The target was the cyanophage baseplate Pam3 plug gp18 domain-containing protein from Pseudomonadota, possibly a single domain of it. Its site combined a largely hydrophobic patch of beta strands with neighbouring loops that carried charged and polar residues.

Target sequence: MATYEIPLSPSNQRFKVTLNGIAYQLSLVWRNSSIGGWYLDIAQPDGTPLVTGIPLTLGTSIIEQYQHKIPGQLFVITRDGQNPTFDGLGTTTKLYWVDP

Starting nanobody (VHH): QLQLQESGPGLVKPSETLSLTCTVSGGSVSNSKALWGWIRQPPGKGLEWIGHILSHGIADYNPSLENRVTISVDTSKNQFSLKLSSVTAADTAVYYCARKRIGDDYTDELYYDYRGQGTLVTVSS

The predicted pose of the binder on its target:
Amino acid sequence: MATYEIPLSPSNQRFKVTLNGIAYQLSLVWRNSSIGGWYLDIAQPDGTPLVTGIPLTLGTSIIEQYQHKIPGQLFVITRDGQNPTFDGLGTTTKLYWVDP
Amino acid sequence: QLQLQESGPGLVKPSETLSLTCTVSGGSVSNSKALWGWIRQPPGKGLEWIGHILSHGIADYNPSLENRVTISVDTSKNQFSLKLSSVTAADTAVYYCARKRIGDDYTDELYYDYRGQGTLVTVSS
């Protein structure tokens, strides 16, 4: 079972990545809603959406209910056990992929 | 009620691996809302965060230790563990295992809602 950190920085970003042999486009966006937070969109490499608006939160895989579209797991971990801060993405907040 | 108990050798030779186990009772290490952590206090110094782990095996470590430290979970034994390699006298400390609830209002890295009694590990020839 392969585990891989997806490197991030504290900025809105979009990039392509291959996970479990399947190519995806990932988008990270900070939303200034009343609860605030980092959100992930997952798309095919051409931009066709698969899942949008996934909040980065600690605990179980943030894609647990989407296994039929995206086989694998994504975990968020933070140093203080709180949900991610804007500035912490990539350092005190890390995103990990785990193969199915 | 949740209890945490450290176990392992109290004396470790320099250059060897420090290995400790935390046994969890009154609760489950598989709790998806918990971070299972290790902290230490060297003699005459403050507490130092070592790292913590989610029940499914994803861990985060103090950057100063990350190349020497591994934290693991054994759900079948309801335990989590610490291995710290290549120890020196500077690694002599009281080691505590601890639990933090995810999403608690406390932001301190060293805050935990449950902590073991601690175990002294001395690194000496």

Residues are numbered sequentially along each chain, not by an antibody scheme. At the start, the binder's CDR2 lay over target strand residues Phe75, Ile77, Lys94 and Tyr96, while CDR3 met target loop residues Leu58 and Arg79 to Gln82. Each variant was made from the best design so far, called the parent. All structures and changes in binding came from computation, and none was measured.

## Variant 1: H56V and E109P

Together, H56V in CDR2 and E109P in CDR3 were predicted to strengthen binding. Binder Val56 rested against target Phe75, as the histidine had, while Pro109 made no steady contact where the glutamate had met target Arg79. Valine may have offered the aromatic ring a less polar partner, and proline may have stiffened CDR3, but neither edit was tried alone. Both were carried forward.

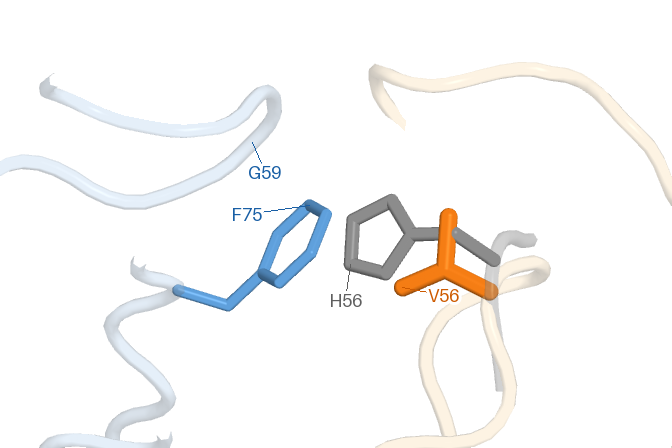
H56V is shown beside target Gly59 and Phe75, with the old side chain in gray, the new one in orange and target residues in blue. In every panel, a dashed line is a polar contact in that particular model; some don't hold up in repeat predictions, and the text doesn't count them.

## Variant 2: I102Y

The CDR3 edit I102Y scored below the parent and was dropped. Binder Ile102 had packed against target Leu58; tyrosine kept that contact and also reached target Gly59 and Gly81. The wider reach brought no benefit, perhaps because a bulky ring with a polar tip fitted between these loops less well than an aliphatic side chain.

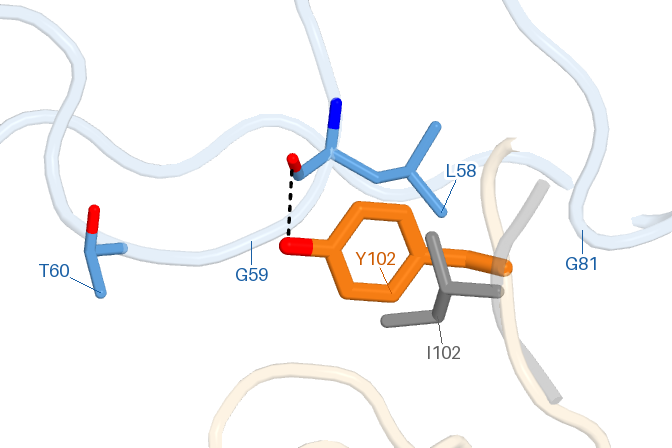
I102Y is shown with target Leu58, Gly59, Thr60 and Gly81.

## Variant 3: I58R

I58R, in CDR2, was predicted to weaken binding greatly and was not kept. Binder Ile58 had sat against target Phe75, Ile77 and Tyr96, whereas the arginine variant could not be placed on the target with confidence. A long, charged side chain was probably a poor match for that hydrophobic patch.

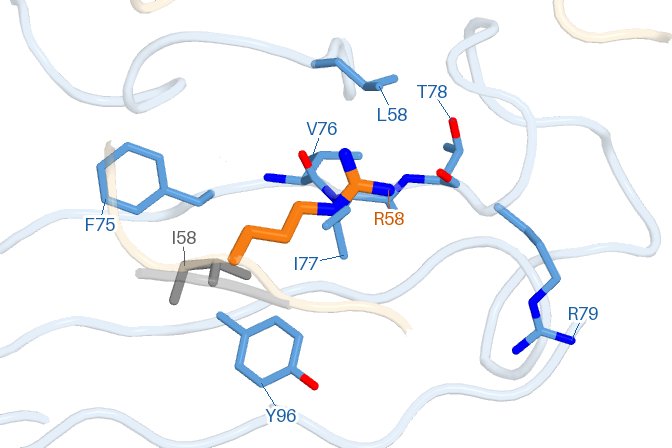
I58R is laid onto the parent's pose, near target Phe75, Ile77 and Tyr96.

## Variant 4: H52L and Y106H

Pairing H52L in CDR2 with Y106H in CDR3 left the score about level, so the parent stayed. Binder His52 had touched target Ile77 and Arg79 and hydrogen-bonded to the backbone of Thr78; leucine retained only the Arg79 contact. Binder Tyr106 had just grazed target Asp80 and Gln82, while His106 made a backbone hydrogen bond to Gln82. Binder Lys100 also gained contact with target Asp80, so losses and gains may have cancelled.

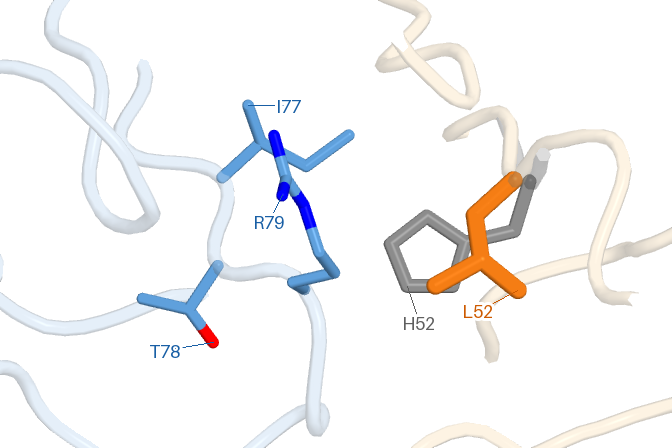
H52L appears beside target Ile77, Thr78 and Arg79.

## Variant 5: I58L

With I58L in CDR2, the design was inferior by the score and was set aside. Leucine still met target Phe75 and Tyr96 but lost the isoleucine's contact with Ile77. Since the two side chains share size and hydrophobicity, the position of the branch seemed to matter at this patch.

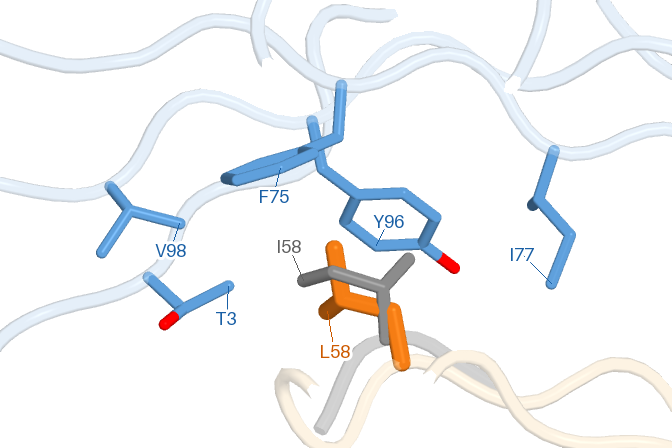
I58L is shown among target Phe75, Ile77, Tyr96 and Val98.

## Variant 6: H52L

On its own, H52L was expected to hurt binding, and the histidine stayed. Binder Leu52 now touched target Asp80, without the histidine's contacts to Ile77 and Arg79 or its hydrogen bond to the Thr78 backbone, which a leucine side chain cannot supply. Binder Lys100 again gained contact with target Asp80. The comparison with variant 4 suggested that Y106H had offset the cost there.

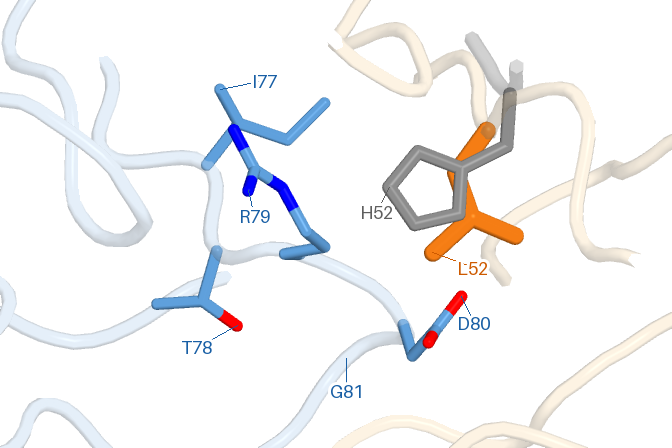
H52L is shown along the target stretch from Ile77 to Gly81.

## Variant 7: D60M

The CDR2 edit D60M scored above the parent. Binder Asp60 had touched target Ile77 and formed salt bridges with Arg79 and Lys94. Methionine gave up the bridges but packed against all three residues, as well as target Thr78 and Thr92. Salt bridges can yield little once the cost of shedding water is paid, and a flexible nonpolar chain may have gained more from the carbon-rich parts of these residues. D60M joined the parent.

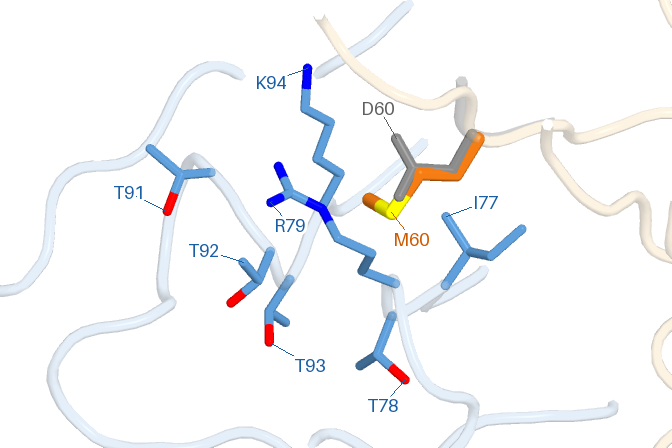
D60M is shown with target Ile77, Thr78, Arg79, Thr92 and Lys94.

## Variant 8: L54F and A59R

Combining L54F and A59R in CDR2 gave a design that was far inferior by the score, and neither edit was kept. In the parent, binder Leu54 had lightly brushed target Gly59, Val76 and Ile77, and binder Ala59 had skimmed target Ile77 and Tyr96. No reliable pose emerged for the variant. The larger side chains may have crowded CDR2, though the pair did not reveal each edit's share.

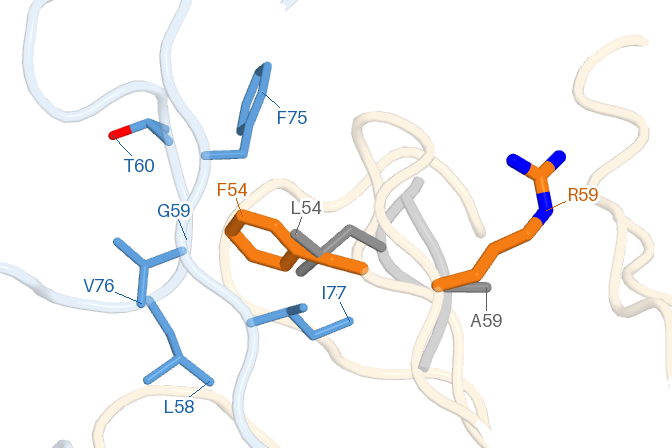
L54F and A59R are overlaid on the parent's pose, with target Gly59, Phe75, Val76 and Ile77.

## Variant 9: I58Y

I58Y scored far below the parent and was discarded. The binder's CDR2 isoleucine had contacted target Phe75, Ile77 and Tyr96, but with tyrosine the pose was too uncertain to assign contacts. Aromatic neighbours did not make another ring welcome, plausibly because the space suited the compact shape of isoleucine.

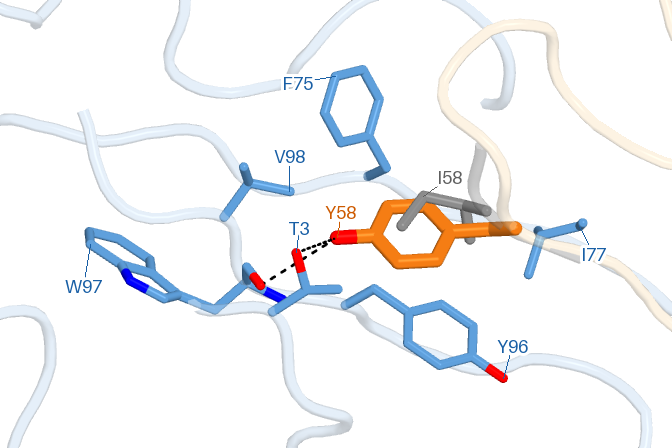
I58Y appears with target Phe75, Ile77, Tyr96 and Val98.

## Variant 10: A59L

A59L, in CDR2, was expected to hurt binding severely, so alanine remained. Both side chains made only marginal contact with target Ile77 and Tyr96, and the contacts did not explain the loss. Taken with variant 8, the result suggested that binder position 59 had little tolerance for bulk.

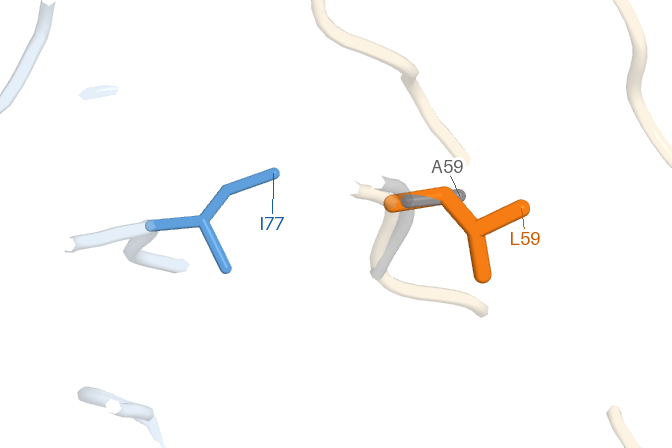
A59L is shown next to target Ile77.

## Variant 11: I102S

For I102S in CDR3, the prediction was much weaker binding, and the parent stood. Serine still touched target Leu58, and binder His52 gained contact with target Asp80, but binder Asp104 lost its backbone hydrogen bond to target Gln82. A small polar residue probably anchored the loop less well against a leucine. With tyrosine also disfavoured, the position appeared to prefer a medium-sized aliphatic side chain.

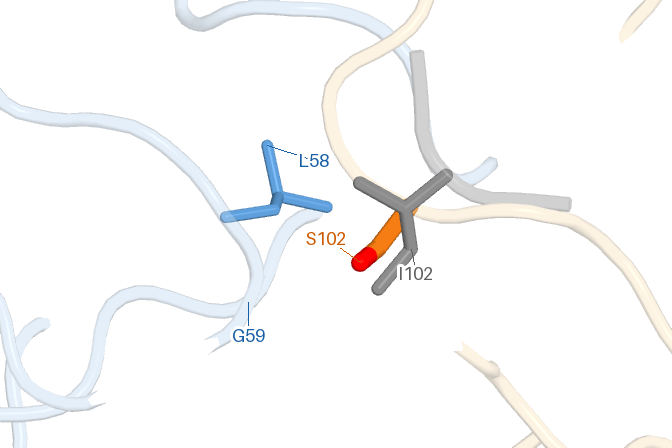
I102S is shown beside target Leu58 and Gly59.

## Variant 12: L35I and D104N

L35I in CDR1 and D104N in CDR3 together scored below the parent and were left behind. Binder Leu35 had rested on target Ile77, whereas isoleucine only grazed target Leu58 and Gly81. At binder position 104, the backbone hydrogen bond to target Gln82 faded to a faint contact. Either loss, or both, could have accounted for the result.

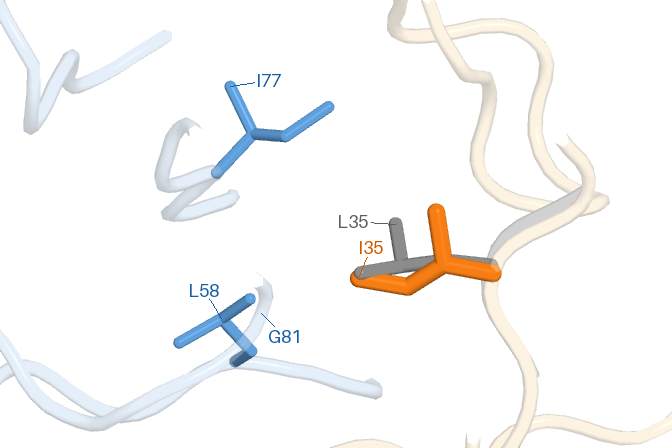
L35I appears with target Leu58, Ile77 and Gly81.

## Variant 13: L35Y

The CDR1 edit L35Y was predicted to weaken binding sharply and was not adopted. Tyrosine kept the leucine's contact with target Ile77, reached Gly81 and hydrogen-bonded to the Thr78 backbone. Meanwhile, binder Asp104 lost its backbone hydrogen bond to target Gln82. The ring may have won its local contacts at the price of displacing CDR3.

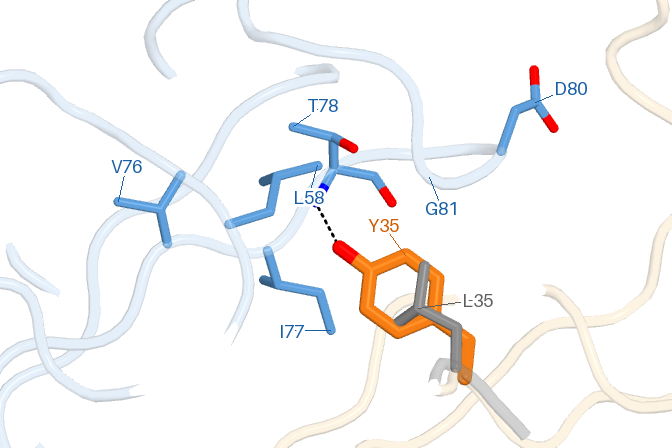
L35Y is shown among target Leu58, Ile77, Thr78 and Gly81.

## Variant 14: I58E and Y106F

The variant carrying I58E in CDR2 and Y106F in CDR3 was far inferior by the score and went no further. It had no dependable pose. In the parent, binder Ile58 had covered target Phe75, Ile77 and Tyr96, while binder Tyr106 had scarcely reached target Gln82. Given the other edits at binder position 58, a charge on the hydrophobic patch was the likelier cause, although neither edit was isolated.

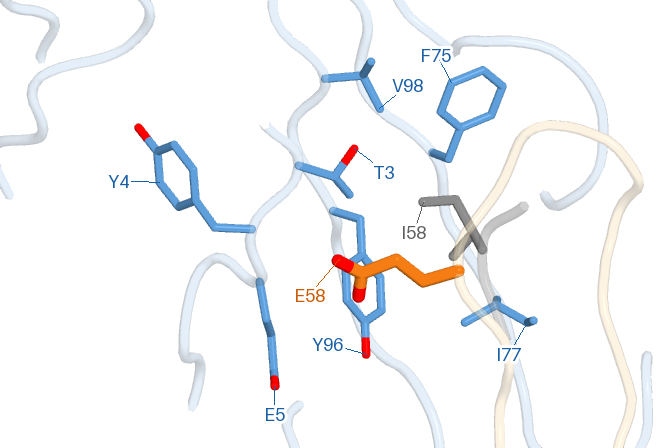
I58E is placed on the parent's pose, near target Thr3, Phe75, Ile77 and Tyr96.

## Variant 15: D105G

With D105G in CDR3, the design was superior by the score and became the parent. Binder Asp105 had hardly touched target Gln82, but glycine made a backbone hydrogen bond to it. Gln82 also gained a further hydrogen bond from binder Asp104 and a backbone one from binder Tyr106. Binder Pro109 settled against target Arg79, while binder Lys100 lost its hydrogen bond to the backbone of target Asp80. Glycine's conformational freedom may have let the loop wrap more closely around the glutamine.

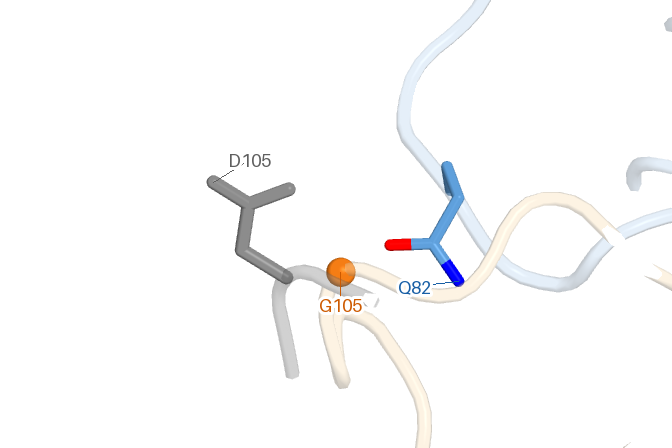
D105G is shown with target Gln82.

## Variant 16: G103A

G103A, in CDR3, made no clear difference to predicted binding, and glycine was retained. Alanine preserved the backbone-to-backbone hydrogen bond with target Gly81, although binder Lys100 lost contact with target Asp80. The loop apparently had room for a methyl group but gained nothing from it.

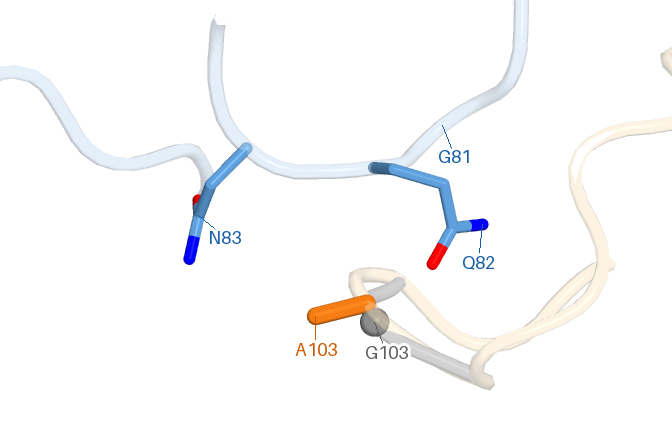
G103A appears beside target Gly81, Gln82 and Asn83.

## The final design

The best design overall carried H56V, D60M, D105G and E109P. It scored far above the start, and its interface was predicted with confidence.

Final sequence: QLQLQESGPGLVKPSETLSLTCTVSGGSVSNSKALWGWIRQPPGKGLEWIGHILSVGIAMYNPSLENRVTISVDTSKNQFSLKLSSVTAADTAVYYCARKRIGDGYTDPLYYDYRGQGTLVTVSS

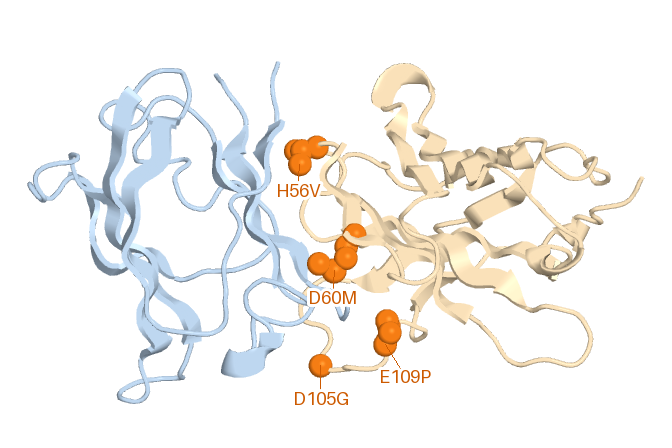
The whole final complex is shown with the target in pale blue, the binder in pale orange and the side chains that differ from the start as orange spheres.

## What this target wants

On the strands, the predictions favoured closely fitted nonpolar side chains. Binder Ile58 covered target Phe75, Ile77 and Tyr96, and even leucine scored below it. Binder Leu35 and Leu54 also met target Ile77, while binder His52 combined packing with a hydrogen bond to the backbone of target Thr78. At binder position 60, methionine was preferred to aspartate despite the nearby target Arg79 and Lys94. Binder Val56 and Pro109 were supported only as a pair.

On the loops, the predictions favoured an aliphatic binder Ile102 against target Leu58, and a CDR3 backbone able to hydrogen-bond to target Gly81 and Gln82. Glycine or alanine served at binder position 103, and glycine was preferred at 105.

The changes to avoid, by these predictions, were a charge or ring at binder position 58, added bulk at 35 or 59, leucine alone at 52, and a small polar or large aromatic residue at 102. Extra contacts were no guarantee of a higher score, and every variant seen to lose the backbone hydrogen bond between binder position 104 and target Gln82 scored below its parent.